# Mutating a nanobody against ribonuclease P protein

The target is the ribonuclease P protein component from Bdellovibrionales.

Target sequence: MESNAPFVLKRNSEFLELKKQGRRFWPTSWLLLNYRHRPEGSIRFGVTASRKVGSAVVRNKLKRWCREFFRDFAKSDRGYGVEINVIFKPIDRGFYKGLSHDEFLKALNRGIETLRKPVSPGRADPARDVSHAPDNSSGR

Starting nanobody, numbered sequentially rather than by an antibody scheme: EVQLVESGGGLVQAGESLRLSCAASGSISNFNSLGWYRQPPGKQREGVAAIYRNGVMAYAESVKGRFAISKANAKNTVYLQMNSLRPEDTAVYYCKVILGDSVYWGQGTQVTVSS

A model of the two together, with the target as the first chain:
């Protein structure tokens, strides 16, 4: 019987493959999701938080919040297969130290809602919709 | 209680096509996921293709562009169209369906691709 528990991506090759094959979406100005759907029906996630994001305490808090979120997501949507890198963009000093759990959840939930939408043939790709960056996708 | 029966496997030459079918004994309309897995000789079972309840489809990188998963609700059947087959696609192919909290597997169908 297959486990539905989320798995944490740790190997550099896994992140590189996801970057190469996956899609990108900005639910907010400070959060980027790089993701792809997988046929194995399990959730695999990584967290990218550079030293510019904050102290080790702050970065570990964000990782812990992500781990808790994906554990709950795996329970609520059984068998959903996806790989996700949750990328925290450096912002001004203290931003993530002051970030509330509620604001984190709103942002990540908005990202999950978007990645659950099918891509329409020959139309705009919702996974490339960035809230503050120009759309530099190749032409349609 | 749902039973799944795969069919359509066989021996083919590289470059040829096969269509696998997975007939369910009951409705699959309320699925969480519909999927195909395969177990190559001497290897672990691996995911090939899936349809999730929101309509999103996923494929293993090795089969993208060659394989297509689909379903026919009226027939309670899941399909896998396999084009441009390669020897590396040789495996037992299994259908998997998740309905609510229940997971169902088929018995498997052999696909052998000779070079």
């Amino acid at each position: 019987m297959e486990s539905n528990a989320p798995f944490v991506l740790k190997r550099n090759s896994e992140f590189l493959e996801l970057k190469k094959q996956g899609r990108r979406f900005w639910p907010t100005s400070w959060l980027l999701l790089n993701y792809r759907h997988r046929p194995e029906g399990s959730i695999r996630f990584g967290v990218t938080a550079s030293r510019k994001v904050g102290s080790a305490v702050v970065r570990n808090k964000l990782k812990r919040w992500c781990r808790e979120f994906f554990r709950d997501f795996a329970k609520s949507d059984r068998g959903y297969g996806v790989e996700i890198n949750v990328i925290f963009k450096p912002i001004d000093r203290g931003f993530y130290k002051g970030l509330s759990h509620d604001e984190f959840l709103k942002a990540l939930n908005r990202g999950i809602e978007t990645l659950r939408k099918p891509v329409s043939p020959g139309r705009a790709d919702p996974a490339r919709d960035v809230s503050h960056a120009p759309d530099n996708s190749s032409g349609r | 209680e749902v039973q799944l029966v795969e069919s359509g496997g066989g021996l083919v030459q590289a470059g040829e096509s096969l269509r696998l079918s997975c007939a369910a004994s009951g409705s699959i309309s309320n699925f969480n996921s519909l999927g195909w897995y395969r177990q190559p000789p001497g290897k672990q079972r691996e995911g090939v293709a899936a349809i999730y309840r929101n309509g999103v489809m996923a494929y293993a990188e090795s089969v993208k562009g060659r394989f297509a998963i689909s379903k026919a609700n009226a027939k309670n059947t899941v399909y896998l169209q396999m084009n441009s087959l390669r020897p590396e696609d040789t495996a037992v192919y299994y259908c998997k369906v998740i309905l609510g909290d229940s997971v169902y597997w088929g018995q498997g169908t052999q696909v052998t691709v000779s070079s």

Every structure and binding effect described here is computed, not measured.

## 1. Ser33 to Arg

Binder Ser33, in CDR1, only grazes target Gly79. In this binder, mutating it to Arg is predicted to reduce binding sharply. Arg33 hydrogen-bonds to the backbone of target Pro39 and lies against Gly41 and Gly79. The binder shifts, suggesting that this interface must rearrange to fit the longer side chain. The starting design remains the baseline.

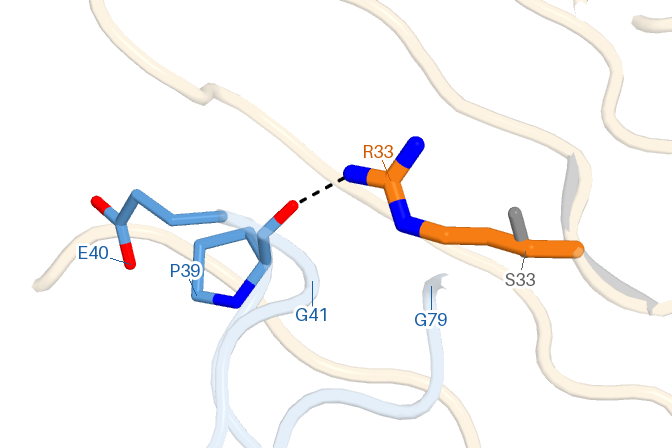
Ser33 to Arg near target Pro39 and Gly79, with the old binder overlaid on the new pose (old side chain gray, new orange, target residues blue). Only one of the repeated predictions is pictured each time, with dashes for its possible hydrogen bonds; some don't hold up in repeat predictions, and the text doesn't count them.

## 2. Tyr52 to Phe, Met57 to Ile, Ile98 to Phe

In CDR2, Tyr52 hydrogen-bonds to the target backbone at Arg38 and Gly81 and rests on Tyr80 and Gly81. Binder Met57 makes no lasting contact, and Ile98, in CDR3, brushes target Arg78 and Gly79. With this mutant, interaction with the target is predicted to be favoured, and it becomes the baseline.

Phe52 covers target Gly79 through Gly81, Phe98 settles against target Arg78 and Gly79, and Ile57 stays unengaged. Binder Asp101 gains a salt bridge to target Arg78, and the binder's Gly47 backbone bonds to target Glu40. Aromatic rings may suit the exposed backbone around glycines, but no single mutation can be credited.

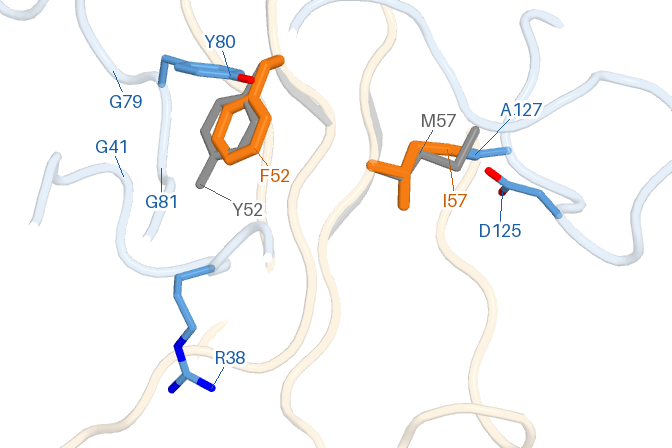
Tyr52 to Phe and Met57 to Ile, with target Arg38 and Gly79 through Gly81, overlaid in the new pose.

## 3. Val103 to Thr

Val103, in CDR3, has no stable contact with the target. The predicted grip of the Thr mutant neither tightens nor loosens appreciably. Thr103 finds no partner either, which probably explains why its added polarity matters little. The baseline keeps Val.

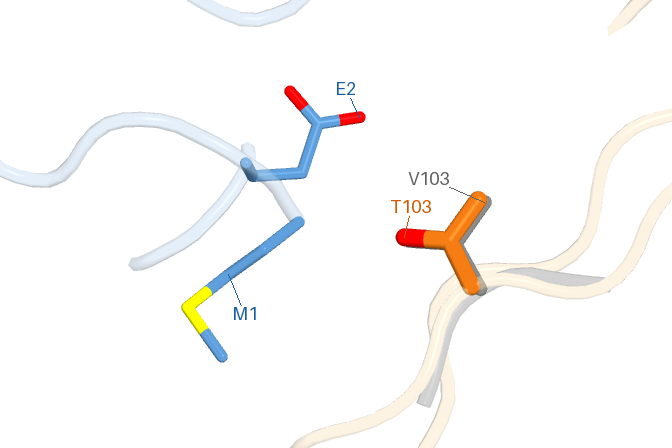
Val103 to Thr, with target Met1 and Glu2.

## 4. Phe52 to Asp

Binder Phe52 lies across target Gly79, Tyr80 and Gly81. In this binder, Asp here is expected to reduce binding severely. No reliable pose emerges, so new contacts cannot be read. A small charged group is probably a poor substitute for the ring.

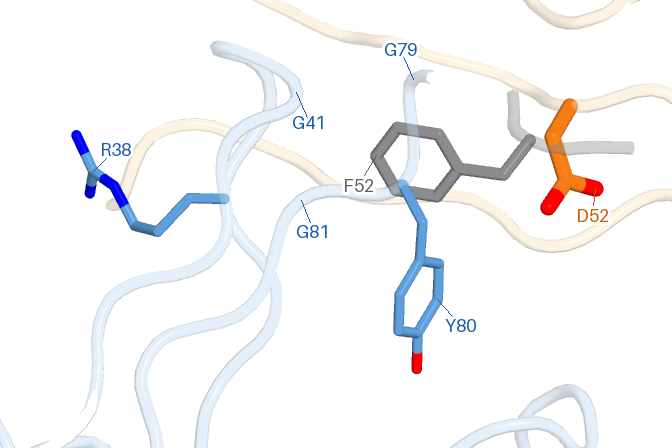
Phe52 to Asp on the baseline pose, beside target Gly79, Tyr80 and Gly81.

## 5. Asn54 to Asp

Asn54, in CDR2, hydrogen-bonds to the backbone of target Arg116. With Asp, interaction is predicted to be strongly disfavoured. The mutant cannot be placed with confidence. Asp has nearly the same shape, so its negative charge or its lack of a hydrogen-bond donor may be responsible.

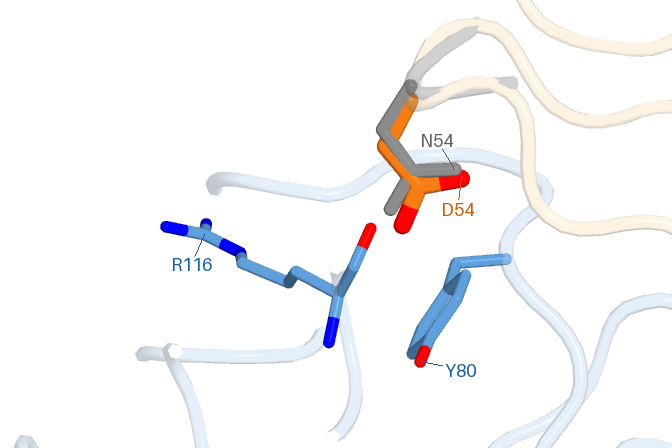
Asn54 to Asp on the baseline pose, with target Tyr80 and Arg116.

## 6. Asn54 to Arg

The same binder Asn54, bonded to the target's Arg116 backbone, now becomes Arg. The modelled grip tightens, and this mutant becomes the baseline. In a shifted pose, Arg54 forms a salt bridge with target Glu113 and lies along target Arg116. Reaching the glutamate seems to outweigh the nearby like charge, and that acidic neighbour could also explain why Asp fares poorly.

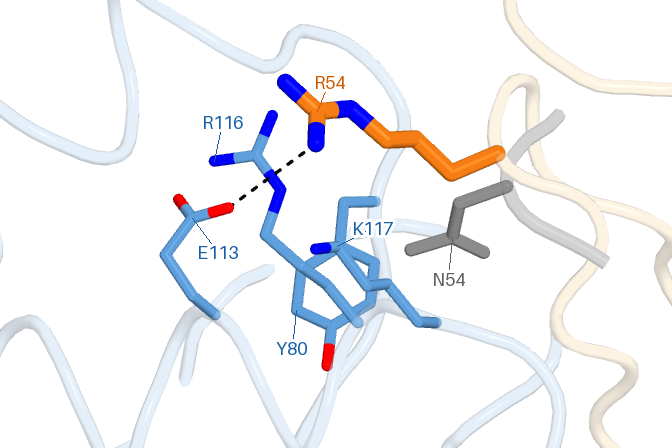
Asn54 to Arg, with target Glu113, Arg116 and Lys117.

## 7. Ser33 to Arg

Binder Ser33 still makes only glancing contact with target Gly79. In this binder, Arg boosts predicted binding and is carried forward. Arg33 now pairs with target Glu2 and hydrogen-bonds to the Gly79 backbone. Framework Tyr37 gains packing and a backbone hydrogen bond at target Pro39, while binder Phe52 reaches target His37. The contrast with mutant 1 suggests that the intervening mutations position Arg33 to find an acidic partner.

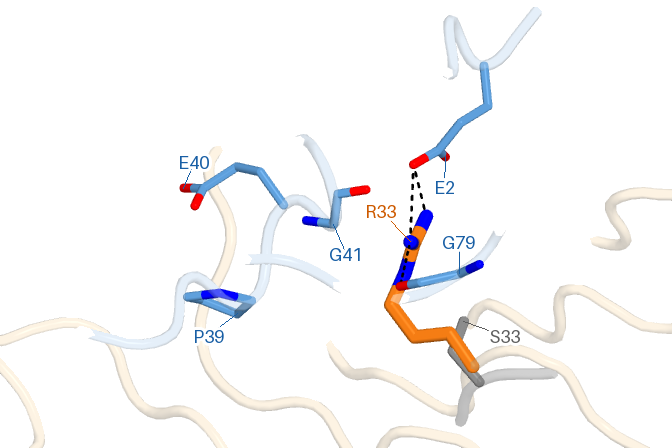
Ser33 to Arg, with target Glu2, Pro39 and Gly79.

## 8. Arg33 to Lys, Gly100 to Leu, Asp101 to Asn

Binder Arg33 holds target Glu2 and Gly79. In CDR3, the Gly100 backbone and the Asp101 charge both engage target Arg78. With this mutant, interaction is expected to be heavily disfavoured. The pose shifts, Lys33 leaves target Glu2 for the Pro39 backbone, and Leu100 and Asn101 only skim target Arg78. Losing the salt bridges is a likely cause, though the mutations act together here.

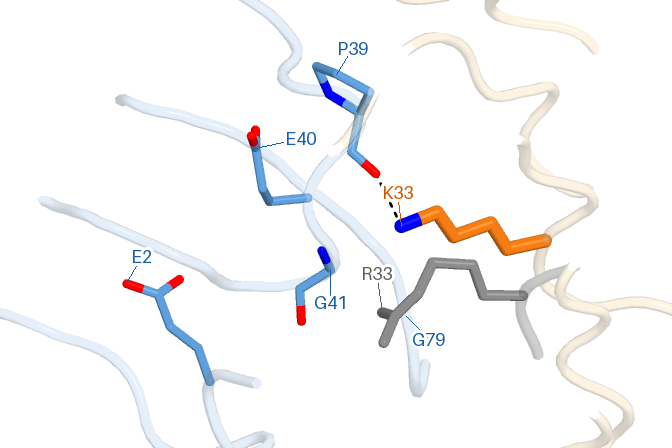
Arg33 to Lys, with target Glu2, Pro39 and Gly79.

## 9. Arg33 to Ser, Arg54 to Asn, Val56 to Ile

Binder Arg33 and Arg54 pair with target Glu2 and Glu113, while Val56, in CDR2, sits against target His37 and Arg116 through Pro118. The predicted grip of this mutant loosens greatly. The binder shifts and both salt bridges disappear. Ile56 keeps valine's partners, so the two reversions are the likelier cause, although Ile is not tested alone.

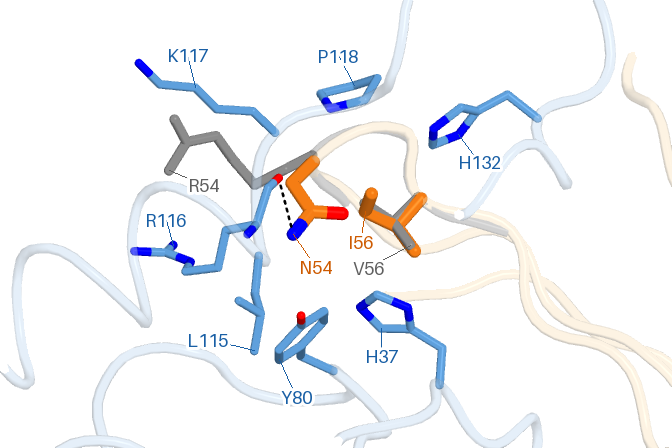
Val56 to Ile and Arg54 to Asn near target His37 and Arg116, overlaid in the new pose.

## 10. Arg54 to Phe

Binder Arg54 bridges to target Glu113, close to the target's positive Arg116 and Lys117. In this binder, Phe reduces predicted binding. The ring still leans on target Arg116 but cannot form the salt bridge, and binder Phe98 loses its packing against target Arg78. Bulk alone apparently does not replace the charge pair.

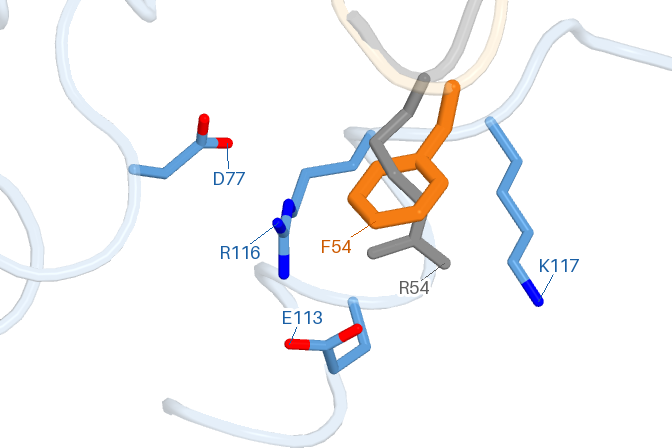
Arg54 to Phe, with target Glu113, Arg116 and Lys117.

## 11. Phe52 to Thr

Binder Phe52 contacts target His37 and Gly79 through Gly81. With Thr, computed interaction is strongly disfavoured. Thr52 holds no steady contact, the pose moves, and binder Tyr37 lets go of target Pro39. Like Asp, Thr is probably too small to fill the ring's space.

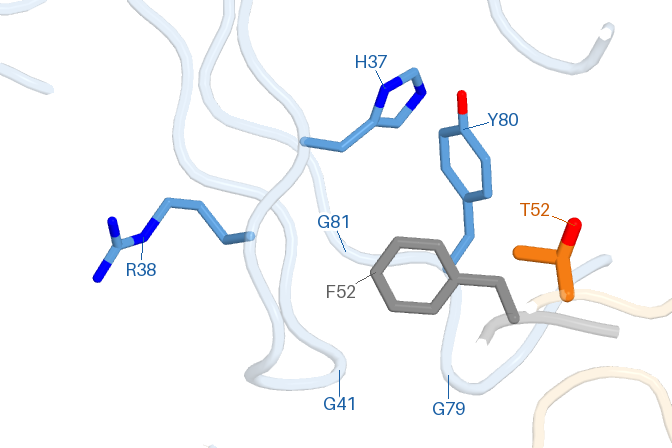
Phe52 to Thr, with target His37 and Gly79 through Gly81.

## 12. Arg54 to Ser, Ala58 to Arg, Phe98 to Pro

Binder Arg54 pairs with target Glu113, Ala58 in CDR2 nestles against target His37 through Pro39, and binder Phe98 covers target Arg78 and Gly79. The mutant's modelled grip loosens drastically. No trustworthy pose is found. A lost salt bridge, crowding at position 58 and a distorted CDR3 are all plausible, but cannot be separated.

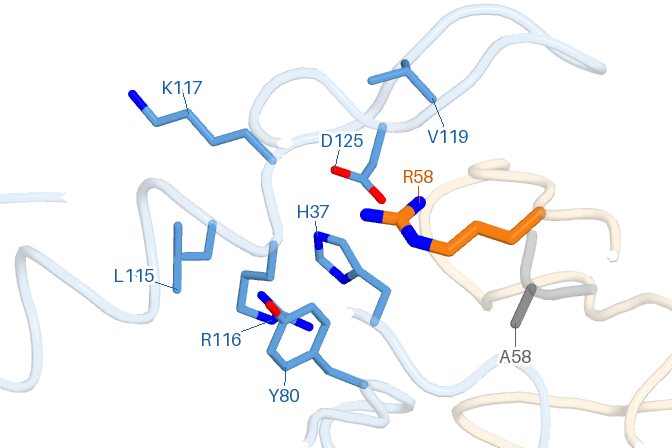
Ala58 to Arg, with target His37, Tyr80 and Arg116.

## 13. Lys96 to Asp

Lys96, in CDR3, forms a salt bridge with target Glu2. In this binder, Asp is predicted to reduce binding greatly. The nanobody adopts a different pose, with Asp96 just reaching target Phe25. Reversing the charge probably turns attraction to the glutamate into repulsion.

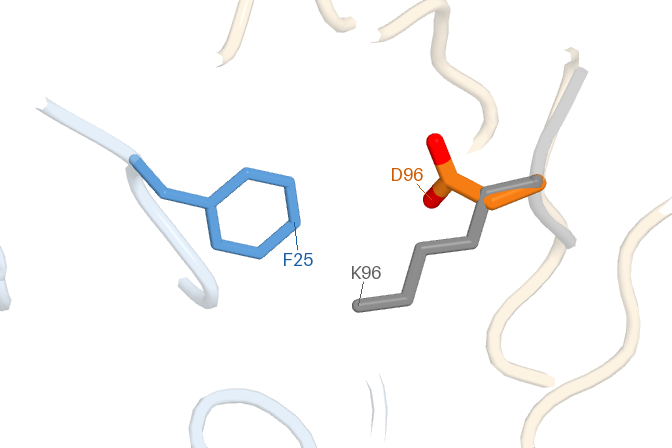
Lys96 to Asp near target Phe25, overlaid in the new pose.

## 14. Gly55 to Pro

Gly55, in CDR2, lightly touches target Pro118. With Pro, interaction is expected to be strongly disfavoured. Pro55 keeps that faint contact, while binder Val56 loses its packing there. These small changes hardly explain the outcome; the loop may need a backbone shape that proline cannot adopt.

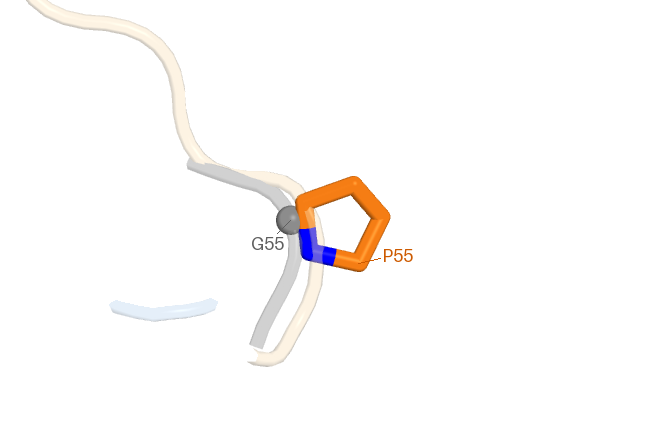
Gly55 to Pro, overlaid in the new pose, with no target residue near enough to draw.

## 15. Arg33 to Lys

Binder Arg33 engages both target Glu2 and the Gly79 backbone. The predicted grip of the Lys mutant loosens sharply. Lys33 bonds to the target backbone at Pro39 and Gly79 but misses Glu2, and binder Tyr37 loses its hold on target Pro39. Positive charge alone seems insufficient: arginine's longer, forked side chain may be needed to span both partners.

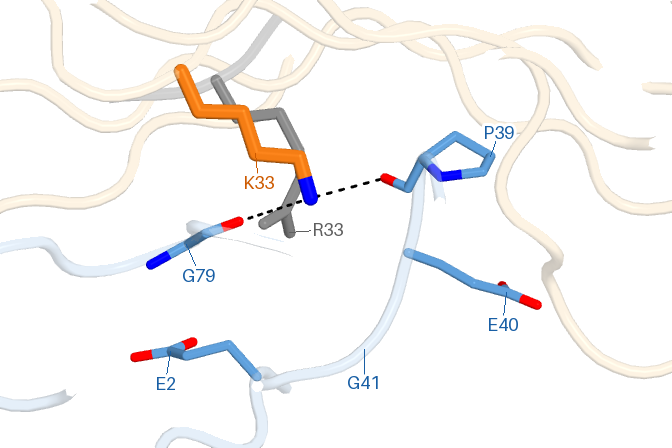
Arg33 to Lys beside target Glu2, Pro39 and Gly79.

## 16. Arg53 to Glu, Val56 to Trp, Val103 to Lys

Arg53, in CDR2, pairs with target Asp77 and bonds to the Ser76 backbone. Binder Val56 rests against target His37 and Arg116 through Pro118, and binder Val103 grazes target Glu2. With this mutant, interaction is predicted to be heavily disfavoured. No dependable pose results. Target Asp77 may repel Glu53, and Trp56 may be too bulky, but no mutation is isolated.

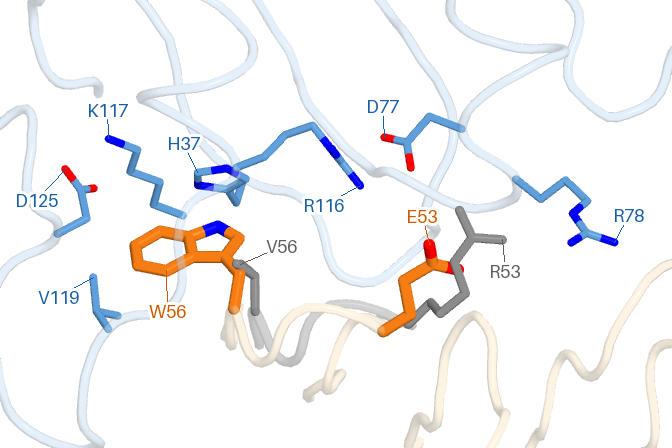
Val56 to Trp and Arg53 to Glu, with target His37, Asp77 and Arg116.

## What the predictions favour

The best design is mutant 7, predicted to bind far better than the start. It carries Ser33 to Arg, Tyr52 to Phe, Asn54 to Arg, Met57 to Ile and Ile98 to Phe, and its interface is modelled with confidence.

Final sequence: EVQLVESGGGLVQAGESLRLSCAASGSISNFNRLGWYRQPPGKQREGVAAIFRRGVIAYAESVKGRFAISKANAKNTVYLQMNSLRPEDTAVYYCKVFLGDSVYWGQGTQVTVSS

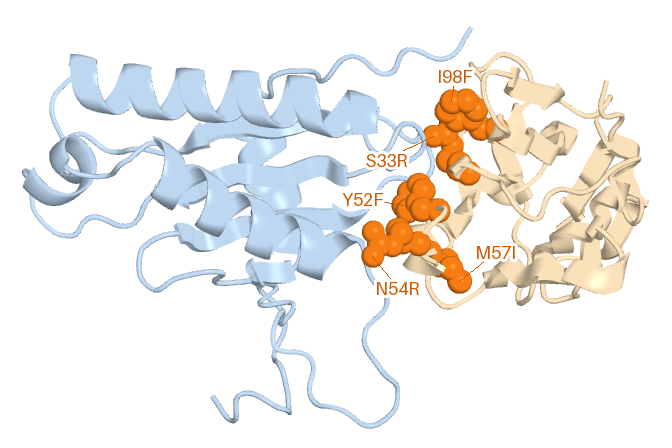
The final complex, with the target pale blue, the binder pale orange and mutated side chains as orange spheres.

The predictions favour aromatic rings at binder positions 52 and 98, covering target Arg78 through Gly81, with the clearest evidence at 52. Binder Tyr37 and the compact Ala50, Val56 and Ala58 fit against target His37 through Pro39.

Around this packing, they favour matched charges: binder Arg33 and Lys96 with target Glu2, binder Arg54 with target Glu113, binder Arg53 with target Asp77, and binder Asp101 with target Arg78. The last two pairs are tested only in combined mutants, and Arg33 helps only in a setting where it reaches its partner.

They argue against small polar residues at binder position 52, acids at 54 or 96, Phe at 54, Pro at 55, and treating Lys as a stand-in for Arg33.